Q: The target is a bacterial DksA/TraR C4-type zinc finger protein: MLDKKKIKEKLETERDVLLEELRDMGKLNTDTGEWEATPEVLDAPEADQNDMADRFEDFEARSSMIKTLEPRLNNILRALKGLNRESFGKCEVCKKTIEMDRLEINPAARTCKEHLK

The starting binder is a nanobody: QVQLQESGGGLVQAGGSLRLSCTTSGFTSSIRRISWFRQAPGEEREFVGAIYVSRGRTDYADSVKGRFTISRDNAKNTFYLQMNSLKTEDTAVYYCAAVVLRVLDSGEIVATRYWGQGTQVTVSS

Here is the predicted structure of the unmutated complex.
Amino acid sequence: MLDKKKIKEKLETERDVLLEELRDMGKLNTDTGEWEATPEVLDAPEADQNDMADRFEDFEARSSMIKTLEPRLNNILRALKGLNRESFGKCEVCKKTIEMDRLEINPAARTCKEHLK
Amino acid sequence: QVQLQESGGGLVQAGGSLRLSCTTSGFTSSIRRISWFRQAPGEEREFVGAIYVSRGRTDYADSVKGRFTISRDNAKNTFYLQMNSLKTEDTAVYYCAAVVLRVLDSGEIVATRYWGQGTQVTVSS
């Protein structure tokens, strides 16, 4: 049985975790709606080439992680917006009801088990 | 089977020091960060500080900056919160939390936070 309140709570919890990760790594560009990595601020300005290389590696790693996590955040936000729509809980491909055990594990699921993609 | 266990809480006089431990077990994925939170009676749980595991970078709430230090012991899968210059306002249940990456059935990668059970810290005047 589909419990919208529990689904909403799961979505909001994961949203908050993702926002914490994204805000630590970058900043939302409100003009584009995309998250962008920010340069790491170091309080030890005695830079040598090893410190500068570490800064570049850290920036690239944060940019890559943002690209990994941002689609999930967007999917969660879409699911939250859609909680009150008639299409809530319906597979986008076949329009059948998404399995309850799938929604319990992935409350932002957009497809049933047969159409995972 | 992911577990976080806090230890090291207790009673300490104001101005004193205490070191908390967070022991991790059962993690099959790399931990992205370990955070410390605290909750006093009747209040919401508040962020204390975090360590980002890959590079060891730390971040702290303004209220504890300069007094608390987070560190790790890779050999024991243990993270520490060193609390110095303790104040009565630091009295709370302290929780550690771990953020890990998980892969969902859709192939999406998510960051999931797991919580420990907490350890009581009481600072007396």
């Amino acid at each position: 049985m589909l419990d919208k309140k529990k689904i909403k709570e799961k979505l909001e919890t994961e949203r908050d975790v993702l926002l914490e990760e994204l805000r630590d790594m970058g900043k939302l560009n409100t003009d584009t709606g995309e998250w962008e990595a920010t340069p790491e601020v170091l309080d030890a300005p005695e830079a040598d080439q090893n410190d500068m290389a570490d800064r570049f590696e850290d920036f690239e790693a944060r940019s890559s992680m943002i690209k990994t996590l941002e689609p999930r955040l967007n999917n969660i936000l879409r699911a939250l917006k859609g909680l009150n729509r008639e299409s809530f809980g319906k597979c986008e491909v076949c329009k059948k009801t998404i399995e309850m055990d799938r929604l319990e594990i992935n409350p932002a699921a957009r497809t049933c088990k047969e159409h995972l993609k | 089977q992911v577990q976080l266990q806090e230890s090291g809480g207790g009673l300490v006089q104001a101005g004193g020091s205490l070191r908390l431990s967070c022991t991790t077990s059962g993690f099959t994925s790399s931990i992205r960060r370990i955070s410390w939170f605290r909750q006093a009676p009747g209040e919401e749980r508040e962020f204390v500080g975090a360590i980002y595991v890959s590079r060891g970078r730390t971040d702290y709430a303004d209220s504890v900056k300069g007094r608390f230090t987070i560190s790790r012991d890779n050999a024991k899968n243990t993270f520490y919160l060193q609390m110095n210059s303790l104040k009565t306002e630091d009295t709370a249940v302290y929780y550690c939390a771990a953020v890990v990456l998980r892969v969902l059935d859709s192939g999406e990668i998510v960051a999931t936070r797991y919580w420990g059970q907490g350890t009581q810290v009481t600072v007396s005047s």

How does it sit on the target?

A: Every structure and binding verdict here is computed rather than measured. Numbering is sequential along each chain, not by an antibody scheme.

The nanobody lies against a mostly helical surface. Its Arg33 in CDR1, Arg55 and Arg57 in CDR2, and Arg113 in CDR3 pair with acidic target residues. CDR3 also supplies hydrophobic contacts and two acids, Asp105 and Glu108, that meet target arginines. This design is our first incumbent, the one to beat.

Q: Binder Glu108 forms a salt bridge with target Arg72 and a hydrogen bond with Asn75, while Ile109 rests on target Thr68. With E108T and I109A, does the binder hold on any differently?

A: Yes, it is predicted to lose much of its hold. No reliable pose emerges. Shortening both side chains plausibly costs a charge pair and some packing, though their effects can't be separated.

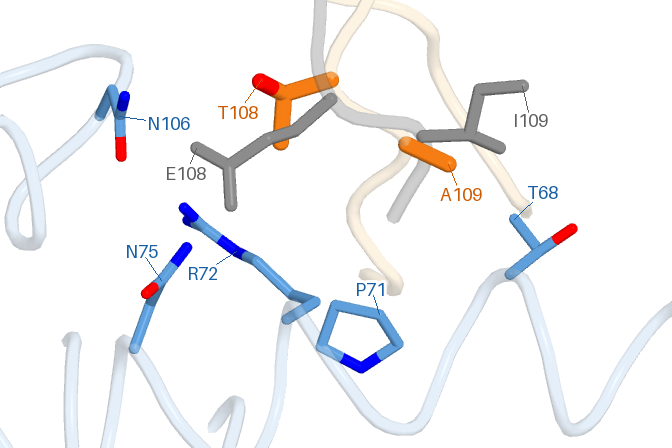
E108T and I109A near target Thr68, Arg72 and Asn75, with old side chains gray, new ones orange and target residues blue. The close-ups each come from a single predicted structure, whose polar contacts are dashed; a bond that most other predictions lack is treated as absent in the text.

Q: Binder Arg55 pairs with target Glu57 and Asp58, and Arg57 with target Glu40. Binder Arg113 meets target Val17 and Glu20. Does a variant with R55H, R57H and R113Y outperform the incumbent?

A: No, it underperforms in the prediction, and its placement is uncertain. Histidine and tyrosine are largely neutral, so the likely cost is three positive charges facing an acidic surface.

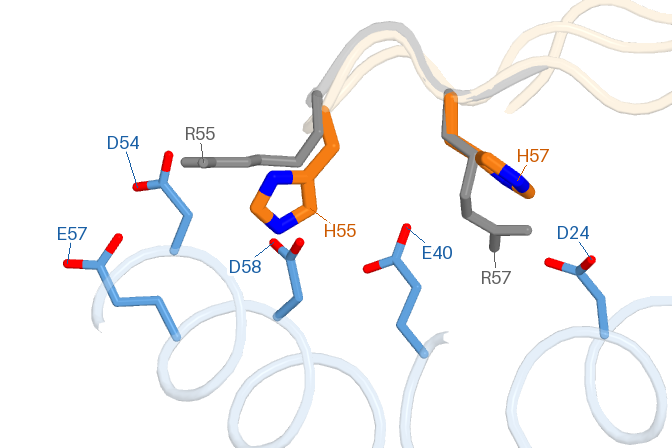
R55H and R57H, laid onto the earlier pose, near target Glu40, Glu57 and Asp58.

Q: Binder Arg33 lies against target Glu21 and pairs with its charge, as Glu108 does with that of target Arg72. What is your best estimate for R33K with E108R?

A: They weaken binding greatly, by this estimate, leaving no trustworthy pose. Lysine keeps its position positive, so suspicion falls on the reversal at 108, which would set an arginine against target Arg72.

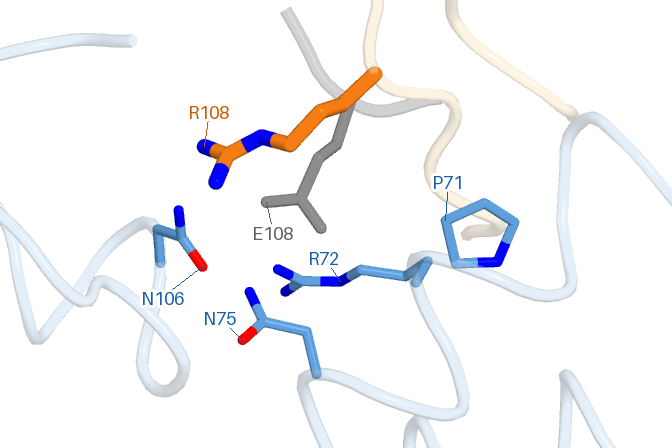
E108R, laid onto the earlier pose, near target Arg72 and Asn75.

Q: Binder Arg33 and Val99 both touch target Glu21, and Glu108 holds target Arg72 and Asn75. Could you check whether R33K, V99Y and E108W give the target a stronger partner?

A: The predicted partner is far weaker, with no dependable contacts to inspect. Two bulky rings may crowd the interface, and tryptophan cannot replace the salt bridge.

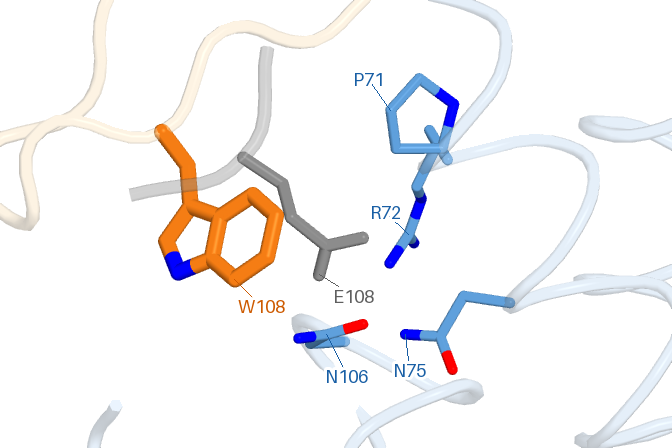
E108W, laid onto the earlier pose, near target Pro71, Arg72 and Asn75.

Q: Binder Arg33, Arg57 and Glu108 pair with target Glu21, Glu40 and Arg72, respectively. Do R33K, R57K and E108R leave affinity intact?

A: No, predicted affinity drops steeply, and the binding geometry is unresolved. Both lysines preserve charge, again suggesting repulsion at 108, although this step doesn't isolate it.

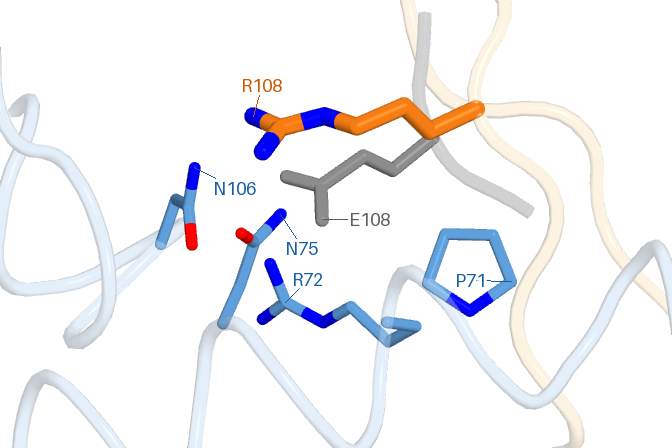
E108R beside target Arg72, Asn75 and Asn106.

Q: Can I order R55T with R113Y without worrying about losing binding? The first arginine pairs with target Glu57 and Asp58, and the second with target Glu20 while touching Val17.

A: No, binding is expected to drop. The pose shifts, Thr55 finds no lasting contact, and Tyr113 keeps only the packing against target Val17. Binder Asp59 escapes an unfavorable approach to target Asp24, but the lost salt bridges seem to matter more.

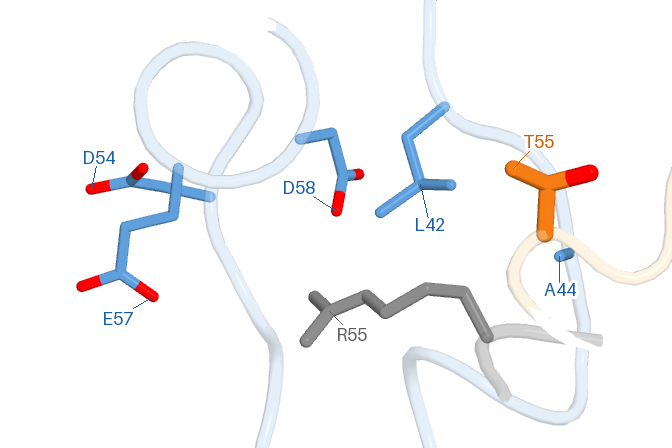
R55T near target Asp54, Glu57 and Asp58.

Q: If we swap in E108D and R113H, replacing the partners of target Arg72 and Glu20, does the hold change?

A: Yes, the modelled hold is much poorer, with no convincing pose. Aspartate keeps the charge but is one carbon shorter, so reach may matter. Losing the arginine could contribute too.

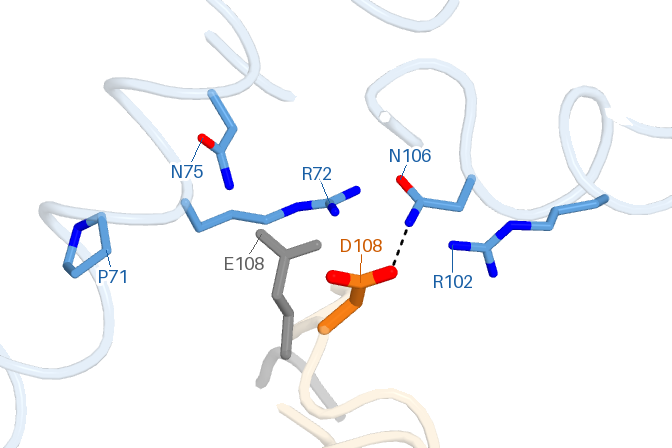
E108D near target Arg72, Asn75 and Arg102.

Q: Binder Val99 rests on target Glu21, while Ser106 just brushes target Arg102 and Asn106. Does V99K with S106Q outperform the incumbent?

A: No, it is predicted to underperform. Lys99 pairs with target Glu20 and Glu21, and Gln106 hydrogen-bonds to target Arg102 and Asn106. However, the binder shifts, separating its Arg55 from target Glu57 and its Leu101 from target Met65. The new polar contacts may not repay those losses.

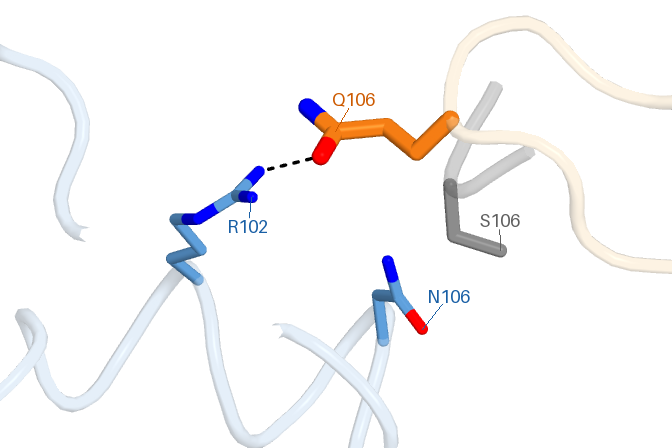
S106Q near target Arg102 and Asn106, with the old binder laid onto the new pose.

Q: Binder Arg33 pairs with target Glu21, and Ala111 in CDR3 scarcely reaches target Val17, Leu18 and Leu69. Would R33K with A111F make a stronger partner?

A: Yes, a stronger one by prediction, and it becomes the incumbent. In a shifted pose, Lys33 pairs with both target Glu20 and Glu21, while Phe111 nestles against target Leu18, Glu21, Met25 and Leu69. Binder Val99 and Leu101 lose their packing. The extra salt bridge, the larger hydrophobic contact, or both could explain the gain.

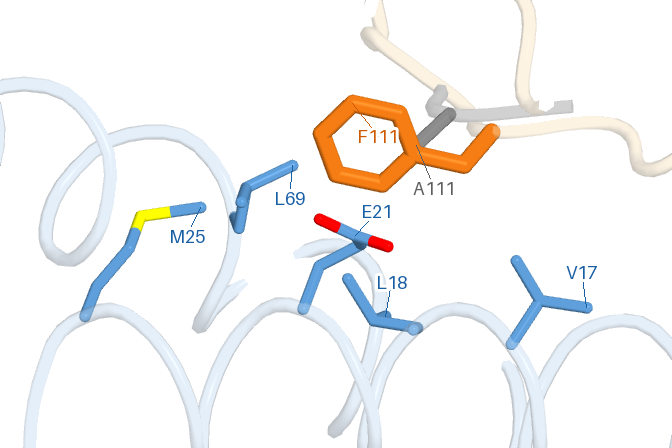
A111F among target Leu18, Glu21, Met25 and Leu69.

Q: Binder Arg55 now pairs with target Asp54 and Asp58, Leu104 touches target Asn106, and Glu108 still holds target Arg72 and Asn75. Is affinity intact after R55H, L104I and E108Q?

A: No, computed affinity drops. His55 has no stable partner, Ile104 touches target Ile105 and Asn106, and Gln108 hydrogen-bonds to target Arg72. Glutamine has glutamate's reach without its charge, so lost salt bridges at 55 and 108 are the likely cost.

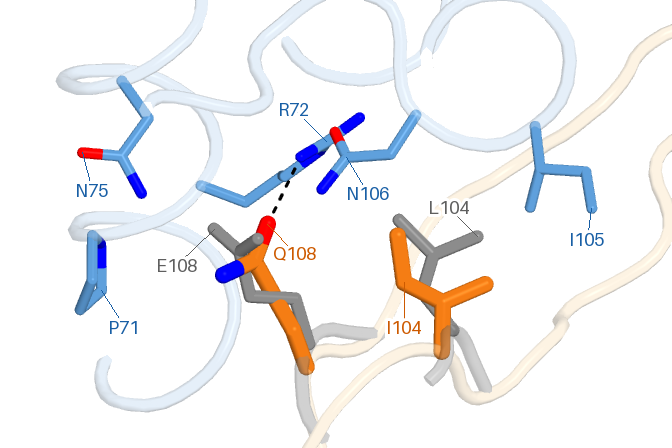
E108Q and L104I near target Arg72, Asn75, Ile105 and Asn106.

Q: In CDR2, Tyr52 hydrogen-bonds to target Asp24. Binder Ser106 has no steady partner, and Phe111 covers the patch around target Leu18. Can I safely order Y52R, S106P and F111A?

A: Yes, binding is predicted to improve, making this the incumbent. Arg52 forms a salt bridge with target Asp24, and Pro106 meets target Leu116. Ala111 touches target Leu18 and makes a backbone hydrogen bond to Glu14, while binder Val99 and Leu101 regain their packing. Better charge pairing and a stiffer loop may both help, and this combination doesn't need the phenylalanine.

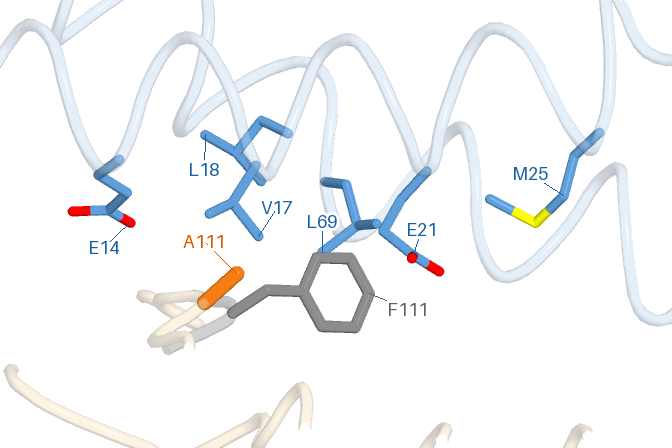
F111A near target Glu14, Leu18, Met25 and Leu69.

Q: Binder Asp105 contacts target Arg102, Asn106 and Leu116, and Glu108 engages target Arg72 and Asn75. With D105E and E108Y, does the binder hold on differently?

A: Yes, its predicted hold is far weaker. Glu105 keeps only the salt bridge to target Arg102, Tyr108 merely grazes target Asn75, and Pro106 leaves target Leu116. The polar network here probably depends on both charge and fit.

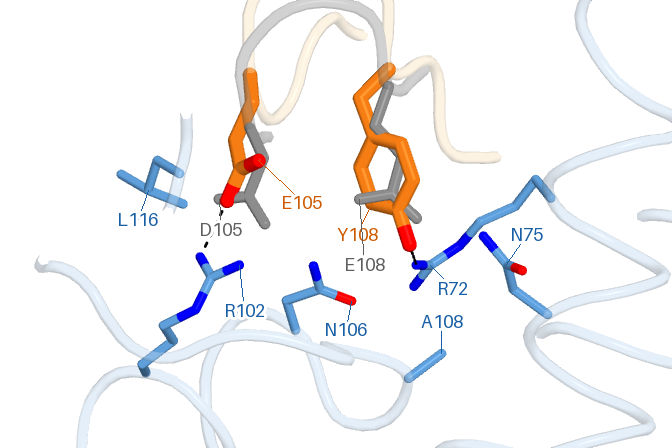
D105E and E108Y near target Arg72, Asn75, Arg102 and Leu116.

Q: Binder Arg52 pairs with target Asp24, Leu104 rests on target Ile105 and Asn106, and Asp105 pairs with target Arg102. Do R52K, L104F and D105E outperform the incumbent?

A: No, the modelled variant underperforms. Lys52 makes no lasting contact, Phe104 touches only target Ile105, and Glu105 only target Leu116. Binder Glu108 switches from target Arg72 to Arg102. All charges are preserved, which suggests that side-chain length and shape matter too.

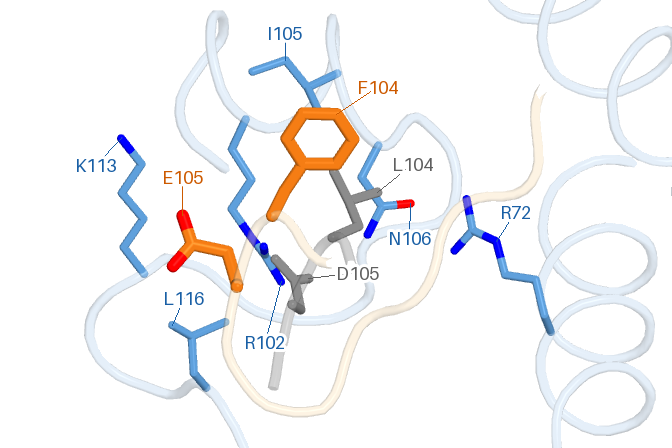
D105E and L104F near target Arg102, Ile105, Asn106 and Leu116.

Q: Ile34 in CDR1 has no regular target contact, Arg52 pairs with target Asp24, and Val99 lies against target Val17 and Glu21. What is your estimate for I34M, R52Y and V99A?

A: They weaken predicted binding severely. Met34 stays uninvolved, Tyr52 offers target Asp24 only a hydrogen bond, and Ala99 hardly reaches target Glu21. Binder Lys33 also loses target Glu20. Poorer charge pairing and looser packing probably add up, though an internal effect of Met34 is possible.

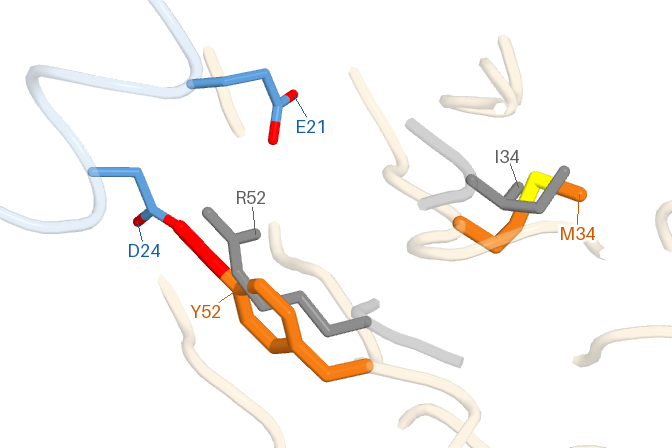
R52Y and I34M with target Glu21 and Asp24.

Q: In CDR3, Leu101 touches target Met65, while Val103 has no consistent partner. Do L101I and V103T give the target a stronger binder?

A: Yes, the prediction is stronger, and this becomes the incumbent. Ile101 rests on target Leu69, Thr103 stays free, and binder Ile109 gains packing and a backbone hydrogen bond with target Arg72. The loop may seat better, but neither change can take sole credit.

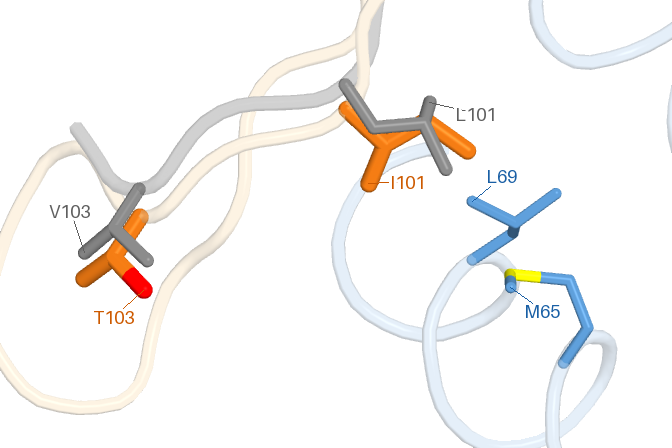
L101I and V103T with target Met65 and Leu69.

Q: Arg32 in CDR1 only skims target Met65, and Ile101 sits on target Leu69. Do R32L and I101P leave affinity intact?

A: No, predicted affinity drops. Leu32 makes only glancing contacts, Pro101 lies against target Met65, and the ties from binder Ile109 to target Arg72 disappear. Binder Arg55 also loses target Glu57. Proline may bend this part of CDR3 unfavorably.

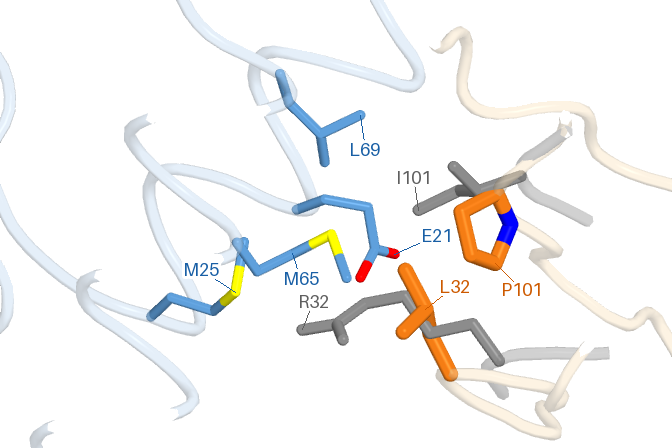
R32L and I101P near target Glu21, Met65 and Leu69.

Q: Which design comes out best overall?

A: The one carrying R33K, Y52R, L101I, V103T and S106P. It is predicted to bind far better than the start, with a confidently modelled interface.

Its sequence is: QVQLQESGGGLVQAGGSLRLSCTTSGFTSSIRKISWFRQAPGEEREFVGAIRVSRGRTDYADSVKGRFTISRDNAKNTFYLQMNSLKTEDTAVYYCAAVVIRTLDPGEIVATRYWGQGTQVTVSS

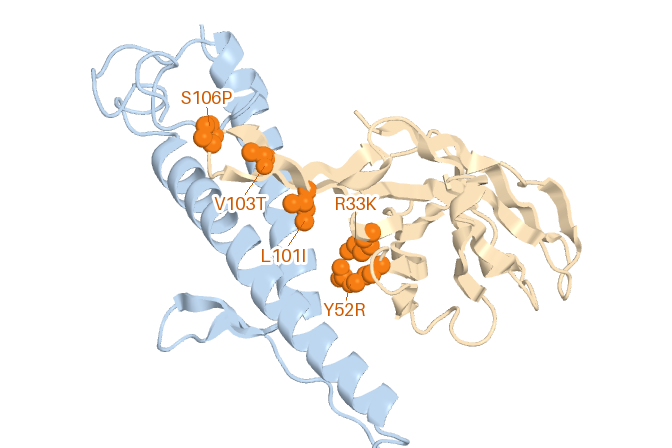
The final complex, with the target pale blue, the binder pale orange and side chains that differ from the start as orange spheres.

Q: What does this target want from a binder?

A: The predictions favor positive side chains facing its acidic helices: Lys33 and Arg52 around target Glu21 and Asp24, Arg55 by target Asp54 and Glu57, and Arg113 by target Glu20. The target's Arg102 and Arg72 call for acids of suitable length, Asp105 and Glu108 respectively. Modest hydrophobic residues complete the fit: Val99 on target Val17 and Glu21, Ile101 on target Leu69, Leu104 on target Asn106, Pro106 near the target's C-terminus, and Ile109 on target Thr68 and Arg72. Binder position 111 accommodates alanine or phenylalanine.

Because the changes come in groups, these individual preferences are inferences. Still, every variant replacing Glu108, Arg55 or Arg113 fares worse, as does every one altering Val99 or Asp105. The predictions argue against removing or reversing those charges, resizing Val99, or assuming that a side chain of the same charge will fit equally well.